Antibody Fv design against Paracoccus Hsp15

The target is heat shock protein Hsp15 from Paracoccus.

Target sequence: MSETAETLRLDKWLFFARFFKSRGVAAERIERGGIRLNGQPCRKPGRAIRPGDLIVISAFGHLRCIRVTALPERRGPASEARESYEILDDGAAQKSG

Starting Fv, with residues numbered sequentially along each chain: VH: DVQLQESGPSLVKPSQTLSLTCSVTGDSISSKRQSWIRKFPGNRLEYMGYVLSETSTSYNPSLKSRISITRDTSKNQYYLDLNSVTTEDTATYYCANLKQGYWGQGTLVTVSA VL: DIVLTQSPATLSVTPGNSVSLSCRASQSIYRVLHWYQQKSHESPRLLIKYASESISGIPSRFSGSGSGTDFTLSINSVETEDFGMYFCQQTARFPYTFGGGTKLEIK

Computed backbone of the complex, before any changes:
Amino acid sequence: MSETAETLRLDKWLFFARFFKSRGVAAERIERGGIRLNGQPCRKPGRAIRPGDLIVISAFGHLRCIRVTALPERRGPASEARESYEILDDGAAQKSG
Amino acid sequence: DVQLQESGPSLVKPSQTLSLTCSVTGDSISSKRQSWIRKFPGNRLEYMGYVLSETSTSYNPSLKSRISITRDTSKNQYYLDLNSVTTEDTATYYCANLKQGYWGQGTLVTVSA
Amino acid sequence: DIVLTQSPATLSVTPGNSVSLSCRASQSIYRVLHWYQQKSHESPRLLIKYASESISGIPSRFSGSGSGTDFTLSINSVETEDFGMYFCQQTARFPYTFGGGTKLEIK
């Protein structure tokens, strides 16, 4: 699905990538605000995202700037989920390289 | 530092199976997409496929009936098997982790009678 | 499959001059295009990711631009070590595909 699909819903992606424990929690967090997609506020859980998109989200007590690198087909283990994104910050290029 | 190295035969006869190994040092392959790419004479590159886990692989449709990509996490190796080769499969084969930007040196495989 | 068409096939340049290499996609790939350099007997080296993002350790004379279907790699003040093959790659849709390459050679 993800390798052959162009997009995935934002709430599904956040759940599959393990930023939230359920799709419902992800959707509720999106609707409450505090998530930016490509620099713009996003309150729509069904907003389509694609590889290359940038998401800014407050998660686990920290503000995260995240690049979507893949659209997973399922919620896999945490280690597989981390393959779906890369974390960007002031030092991200040095640490990711 | 992460290093990838291809190994296997440099000459394979038509109709046989081409089998290559990618050995990875400096990082675990255990949850990372591990790719195979080949470069034909004339500089054309083809993405062959990847393995992420025993249940998560993807293959280029042009190769899907002939290709298998597998791994052994205890040896930190992953493998390419390409069945029923012809002279058109002559190429330099690379293993790669595209997300991290690491490529092996490449290995030339010639398919010739 | 998404076809990436690179032009020109060969680009002859005097060191010190600037050049632009083109990659055109058969359908929109948004910004999900990457540029590689490959010199003789070497592995491909990633120069630019996601159309325009720099890579640590790559000289600043390399830059990328474009979105949708039209993409450009620019090299300001070409150095002698820059001669070789340049490929674009898309990872927006599987199977991932590469362009046919541009050979950058000394004039």

All structures and effects on binding described here are computed predictions, not measurements.

Step 1. Carrying heavy-chain Y102F and light-chain Y50I, the binder is predicted to bind far worse than the parent, which is the best design so far and here the starting Fv. The parent is kept. Light-chain Y50, in CDR-L2, lies against target G52 and R67, whereas heavy-chain Y102, in CDR-H3, has no consistent contact with the target. A flat aromatic ring can cover a glycine and rest along an arginine in a way that branched isoleucine cannot, so Y50I is the likelier cause. The variant has no reliable pose, however, and the swaps are not tested separately.

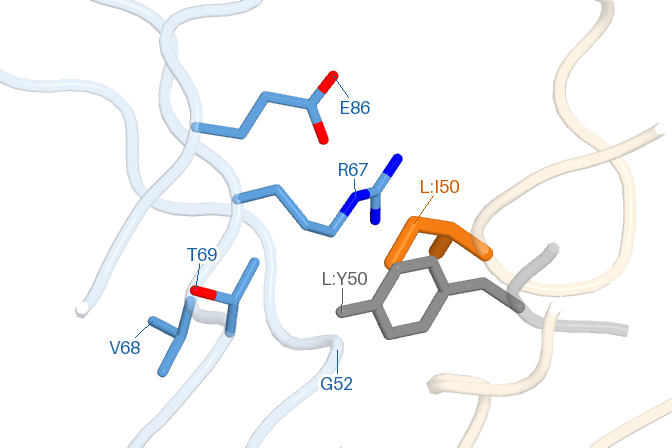
Light-chain Y50I near target G52, R67 and E86, with the old side chain in gray, the new one in orange and target residues in blue. Only one of the repeated predictions is pictured each time, with dashes for its possible hydrogen bonds; only those that persist from model to model count as bonds in the text.

Step 2. Incorporating heavy-chain R33K and S53T is expected to reduce affinity sharply, and the parent stays. Heavy-chain R33, in CDR-H1, makes a backbone hydrogen bond to E83 in a target helix, while heavy-chain S53, in CDR-H2, only grazes target E80. Both swaps look conservative, but lysine lacks arginine's broad guanidinium group, and threonine adds a branch close to the backbone. The variant cannot be placed on the target with confidence, so the contacts do not show which change matters.

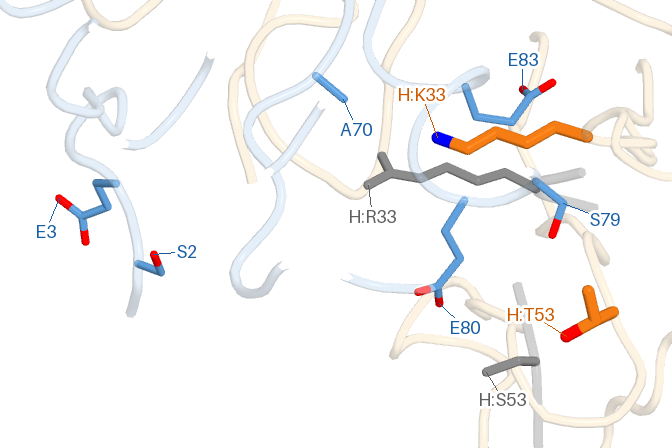
Heavy-chain R33K and S53T, with target residues including A70, S79, E80 and E83.

Step 3. Heavy-chain S31G and S58N, together with light-chain S54L, strengthen predicted binding to the target, and all three swaps pass into the new parent. Heavy-chain S31, in CDR-H1, hydrogen-bonds to target S79 and rests against it, while the glycine only brushes S79, E80 and E83. Heavy-chain position 58 skims target E3 both before and after, and light-chain position 54 has no lasting target contact in either form. The contacts do not explain the gain, though they show that the serine's hydrogen bond is dispensable in this combination.

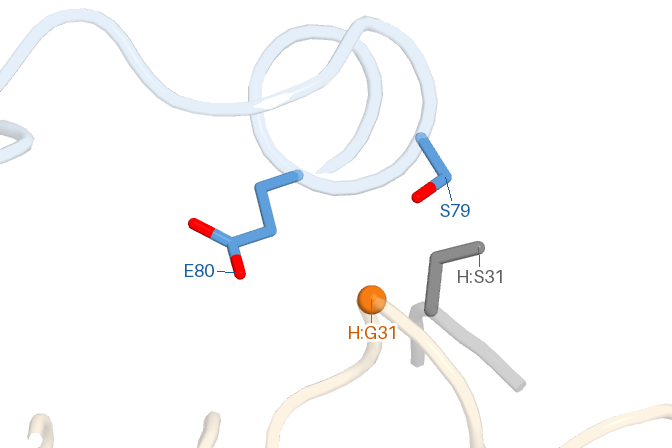
Heavy-chain S31G beside target S79 and E80.

Step 4. Carrying heavy-chain R33Y and L52W, the binder is predicted to bind much more weakly than the parent, and neither swap is retained. In this parent, heavy-chain R33 lightly touches target A70 and E83, and heavy-chain L52, in CDR-H2, sits against target E80. The variant puts two bulky rings beside the same helix and removes a positive charge from an acidic neighborhood. Crowding and lost charge attraction are both plausible causes, but no dependable pose emerges to distinguish them.

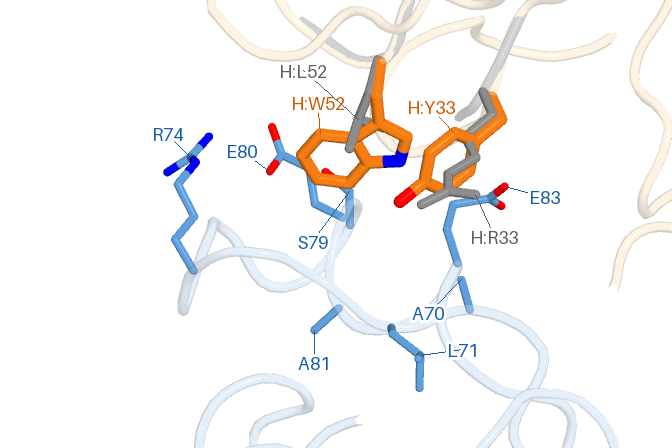
Heavy-chain R33Y and L52W, with the variant laid onto the parent's pose, near target A70, R74, E80 and E83.

Step 5. Incorporating heavy-chain K32L, N58D and K99R is predicted to cut affinity severely, so the parent stands. Heavy-chain K32, in CDR-H1, lies against target E83, and heavy-chain N58 just reaches target E3. Heavy-chain K99, in CDR-H3, rests on target T69 and hydrogen-bonds to the backbone of R82, E83 and Y85, where the helix gives way to a strand. Lysine's compact ammonium group suits such a cluster of backbone carbonyls, and arginine's wide, flat tip may not. The other two swaps also make the binder less positive near target glutamates. With no trustworthy pose for the variant, any of the three could contribute.

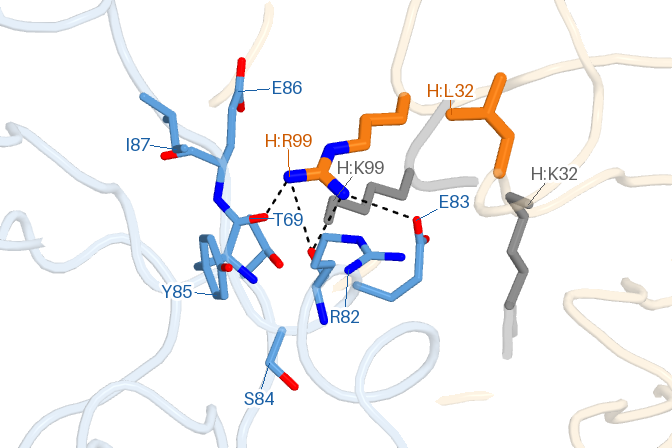
Heavy-chain K99R and K32L, with target T69 and the stretch from R82 to I87.

Step 6. Heavy-chain S30K and K99Y greatly weaken predicted binding to the target, and both are dropped. Heavy-chain S30, in CDR-H1, has only a glancing contact with target S79, so little is given up there. Tyrosine at heavy-chain position 99 is uncharged and has a single hydroxyl on a rigid ring, a poor substitute for the lysine's bonding to the backbone of target R82, E83 and Y85. The variant's placement is uncertain, but K99 is now the position shared by two unfavorable steps.

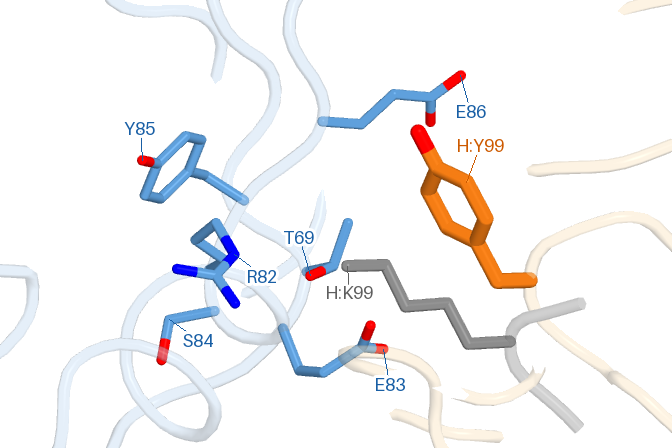
Heavy-chain K99Y, with target T69 and the stretch from R82 to E86.

Step 7. Carrying light-chain R93Y and F94L, both in CDR-L3, the binder is predicted to bind worse than the parent, which remains in place. Light-chain R93 forms a salt bridge with E6 near the target's N-terminus, and the tyrosine instead lies against E3, T4 and A5. Light-chain F94 has no stable target contact in this parent, while the leucine touches E6 and makes a backbone-to-backbone hydrogen bond with T4.

The pose also shifts. Heavy-chain R33 now pairs with target E6, heavy-chain S56 hydrogen-bonds to target E73, and light-chain I2 meets target E3. In exchange, heavy-chain L52 leaves target E80, and heavy-chain K99 loses its bond to the backbone of target R82. The new contacts, mostly with the probably flexible N-terminus, seem not to repay the looser hold on the helix.

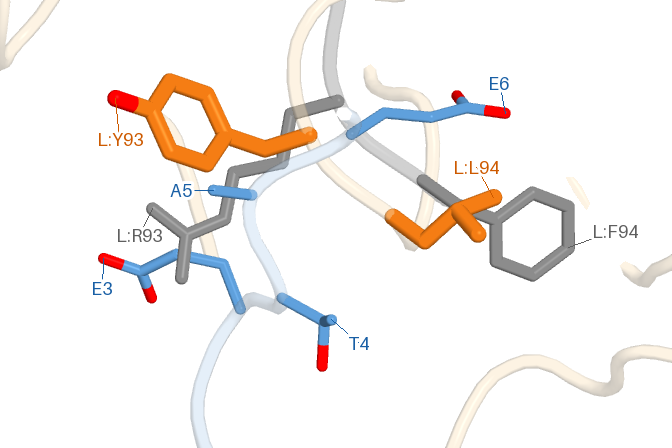
Light-chain R93Y and F94L beside target E3, T4, A5 and E6.

Step 8. Incorporating heavy-chain T55D and light-chain Y30R is expected to boost affinity, and this variant becomes the parent. Light-chain Y30, in CDR-L1, rests on target R50 and hydrogen-bonds to it. The arginine still lies along R50, despite their like charges, and now hydrogen-bonds to the backbone of target P51. Heavy-chain T55, in CDR-H2, has no regular target contact, whereas the aspartate just reaches target R74. The new backbone bond and a weak attraction between aspartate and arginine could each help, and the gain cannot be assigned to one swap.

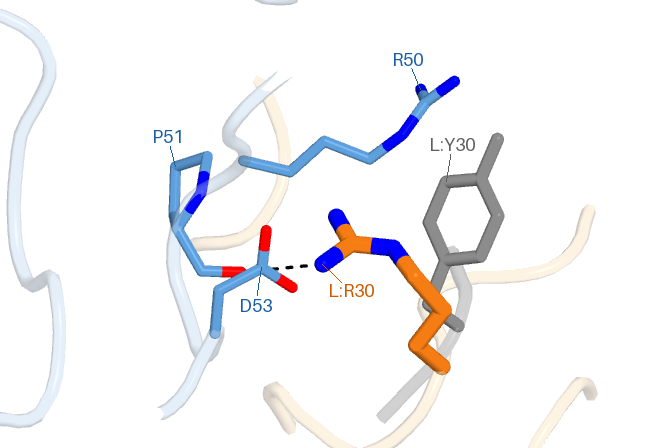
Light-chain Y30R with target R50, P51 and D53.

Step 9. Light-chain Y50Q and T91L weaken predicted binding by a large margin, and the parent is unchanged. Light-chain Y50 again gives up its place against target G52 and R67, this time for a flexible polar side chain. Light-chain T91, in CDR-L3, only grazes target P51, and a larger leucine might crowd that spot. The variant has no well-defined pose. Taken with step 1, the result suggests that the ring at light-chain position 50 matters, although both tests include a second swap.

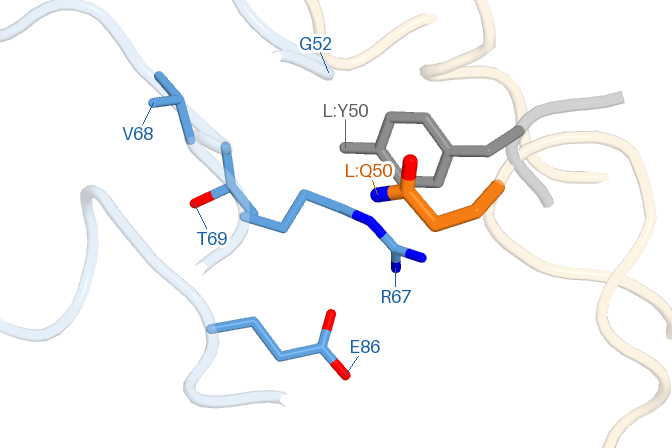
Light-chain Y50Q near target G52, R67 and E86.

Step 10. Carrying heavy-chain Q100R, the binder is predicted to bind better than the parent, and the swap is carried forward. The glutamine, in CDR-H3, makes no persistent contact with the target, while the arginine forms a salt bridge with target E83. As the only change, this swap can be credited with the gain. Its length and positive charge probably let it engage the exposed glutamate while the neighboring heavy-chain K99 stays on the target backbone.

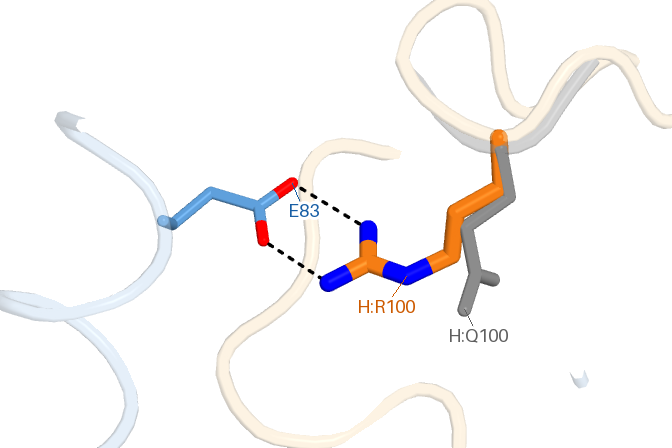
Heavy-chain Q100R beside target E83.

Step 11. Incorporating heavy-chain K99Y and light-chain F94L is predicted to reduce affinity steeply, so the step 10 design remains the parent. The tyrosine keeps the lysine's contact with target T69 but makes none of its hydrogen bonds to the backbone of R82, E83 and Y85. Light-chain position 94 goes from brushing target T4 to sitting against it. The lost hydrogen bonds are the likely cause, which implies that filling the space beside T69 is not enough.

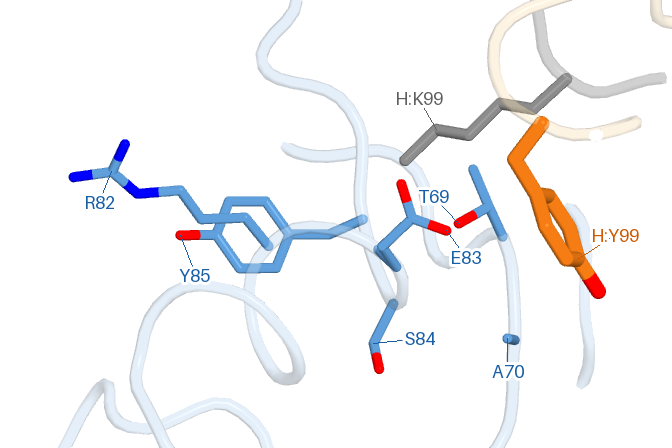
Heavy-chain K99Y, with target T69, A70 and the stretch from R82 to Y85.

Step 12. Heavy-chain S56N and light-chain F94L leave predicted binding to the target about the same, and they are not adopted. Heavy-chain S56, in CDR-H2, has no consistent target contact, and the asparagine only skims target E80. At light-chain position 94, the faint contact with target T4 disappears. Both positions appear peripheral. Since F94L is tolerated here, suspicion falls more heavily on its partners in earlier steps, light-chain R93Y and heavy-chain K99Y.

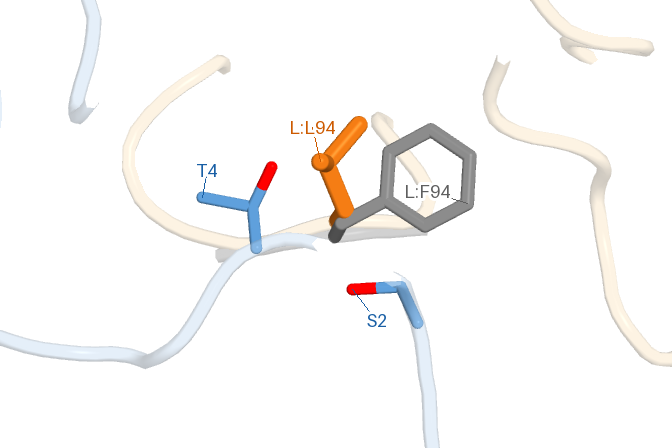
Light-chain F94L near target S2 and T4.

Step 13. Carrying heavy-chain S53R, the binder is expected to bind much like the parent, which is retained. The serine lightly touches target R74 and E80. The arginine lies against both and forms a salt bridge with E80, but it also brings its positive charge close to R74. Attraction and repulsion may roughly cancel. In contrast to step 10, a new salt bridge brings no predicted benefit on this patch of mixed charge.

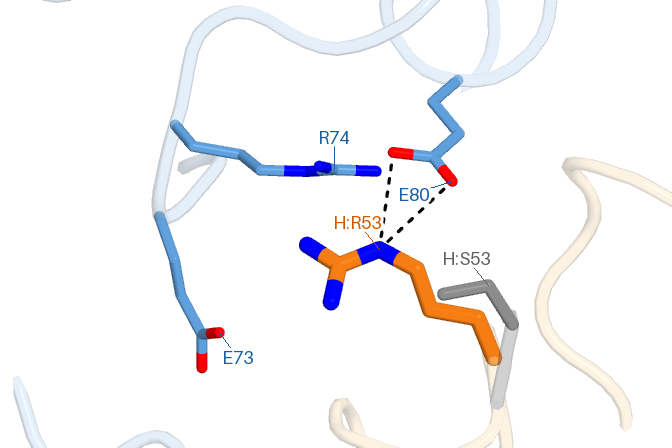
Heavy-chain S53R among target E73, R74 and E80.

Step 14. Incorporating heavy-chain D27T, K99S and Y102V is predicted to lower affinity drastically, and none of the swaps is kept. Heavy-chain positions 27 and 102 make no lasting target contact before or after, although they could influence loop shape. Serine at heavy-chain position 99 merely grazes target E83. The contact with T69 and the hydrogen bonds to the target backbone are gone, and the pose shifts. Serine is probably too short to reach the carbonyls, and it lacks the charge that draws lysine to them.

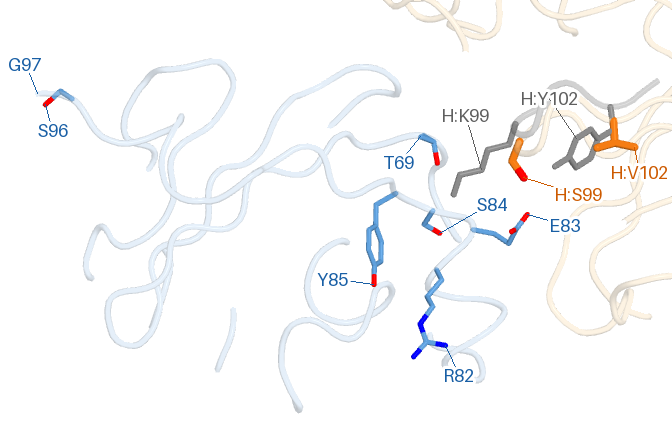
Heavy-chain K99S and Y102V, with target residues including T69, R82, E83 and Y85.

Step 15. Heavy-chain R33N weakens predicted binding to the target, and the parent is kept. Here heavy-chain R33 both makes a backbone hydrogen bond to target E83 and lies against that residue. Asparagine preserves the bond but loses the packing, along with the positive charge. This single swap indicates that the side chain itself contributes. Lysine and tyrosine also fare poorly here, albeit alongside other swaps, so arginine's particular combination of reach, shape and charge may be what counts.

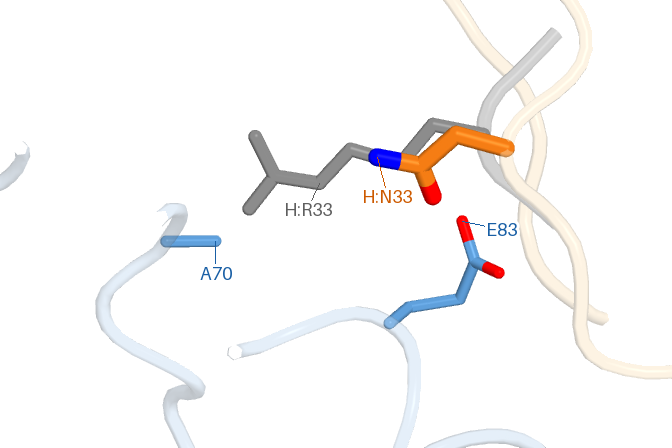
Heavy-chain R33N near target A70 and E83.

The best design overall is the one from step 10. It carries heavy-chain S31G, T55D, S58N and Q100R with light-chain Y30R and S54L. Its interface is modelled with confidence, and it is predicted to bind far better than the starting Fv.

Final sequence: VH: DVQLQESGPSLVKPSQTLSLTCSVTGDSISGKRQSWIRKFPGNRLEYMGYVLSEDSTNYNPSLKSRISITRDTSKNQYYLDLNSVTTEDTATYYCANLKRGYWGQGTLVTVSA VL: DIVLTQSPATLSVTPGNSVSLSCRASQSIRRVLHWYQQKSHESPRLLIKYASELISGIPSRFSGSGSGTDFTLSINSVETEDFGMYFCQQTARFPYTFGGGTKLEIK

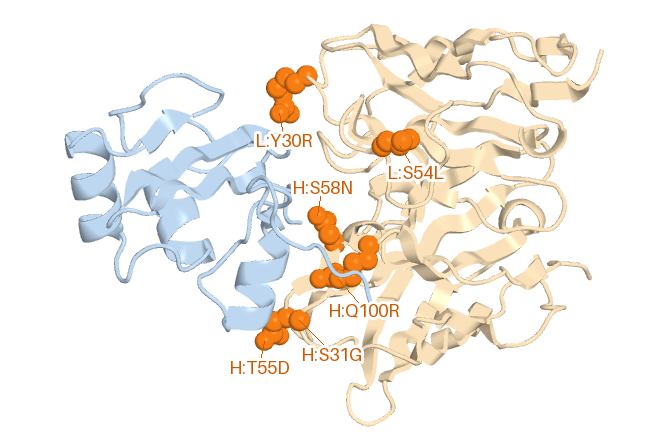
The whole final complex, with the target in pale blue, the binder in pale orange and the side chains that differ from the start as orange spheres.

The predictions favor a heavy chain that presents long, positive side chains to the target's acidic helix. The clearest preference is for heavy-chain K99, which bonds to the backbone of target R82, E83 and Y85. Every variant with arginine, tyrosine or serine there is predicted to bind far worse, though each carries other swaps too. Around target E83, the predictions favor arginine at heavy-chain positions 33 and 100, each supported by a single swap. Heavy-chain K32 also rests on E83, and heavy-chain L52 supplies a medium-sized nonpolar contact with target E80.

On the light chain, the predictions favor an aromatic Y50 over target G52 and R67, and R93 paired with target E6. Light-chain R30 bonds to the backbone of target P51 and, in the final model, forms a salt bridge with target D53. Light-chain K49 and E53 pair with target E86 and R67 respectively, but no step tests them.

The changes to avoid, on these predictions, are replacing heavy-chain K99 or R33, removing the ring of light-chain Y50, and trading the hold on the helix for contacts with the target's N-terminus. Added charge looks most useful when it meets an opposite charge, as at target E83, and offers no predicted gain between target R74 and E80.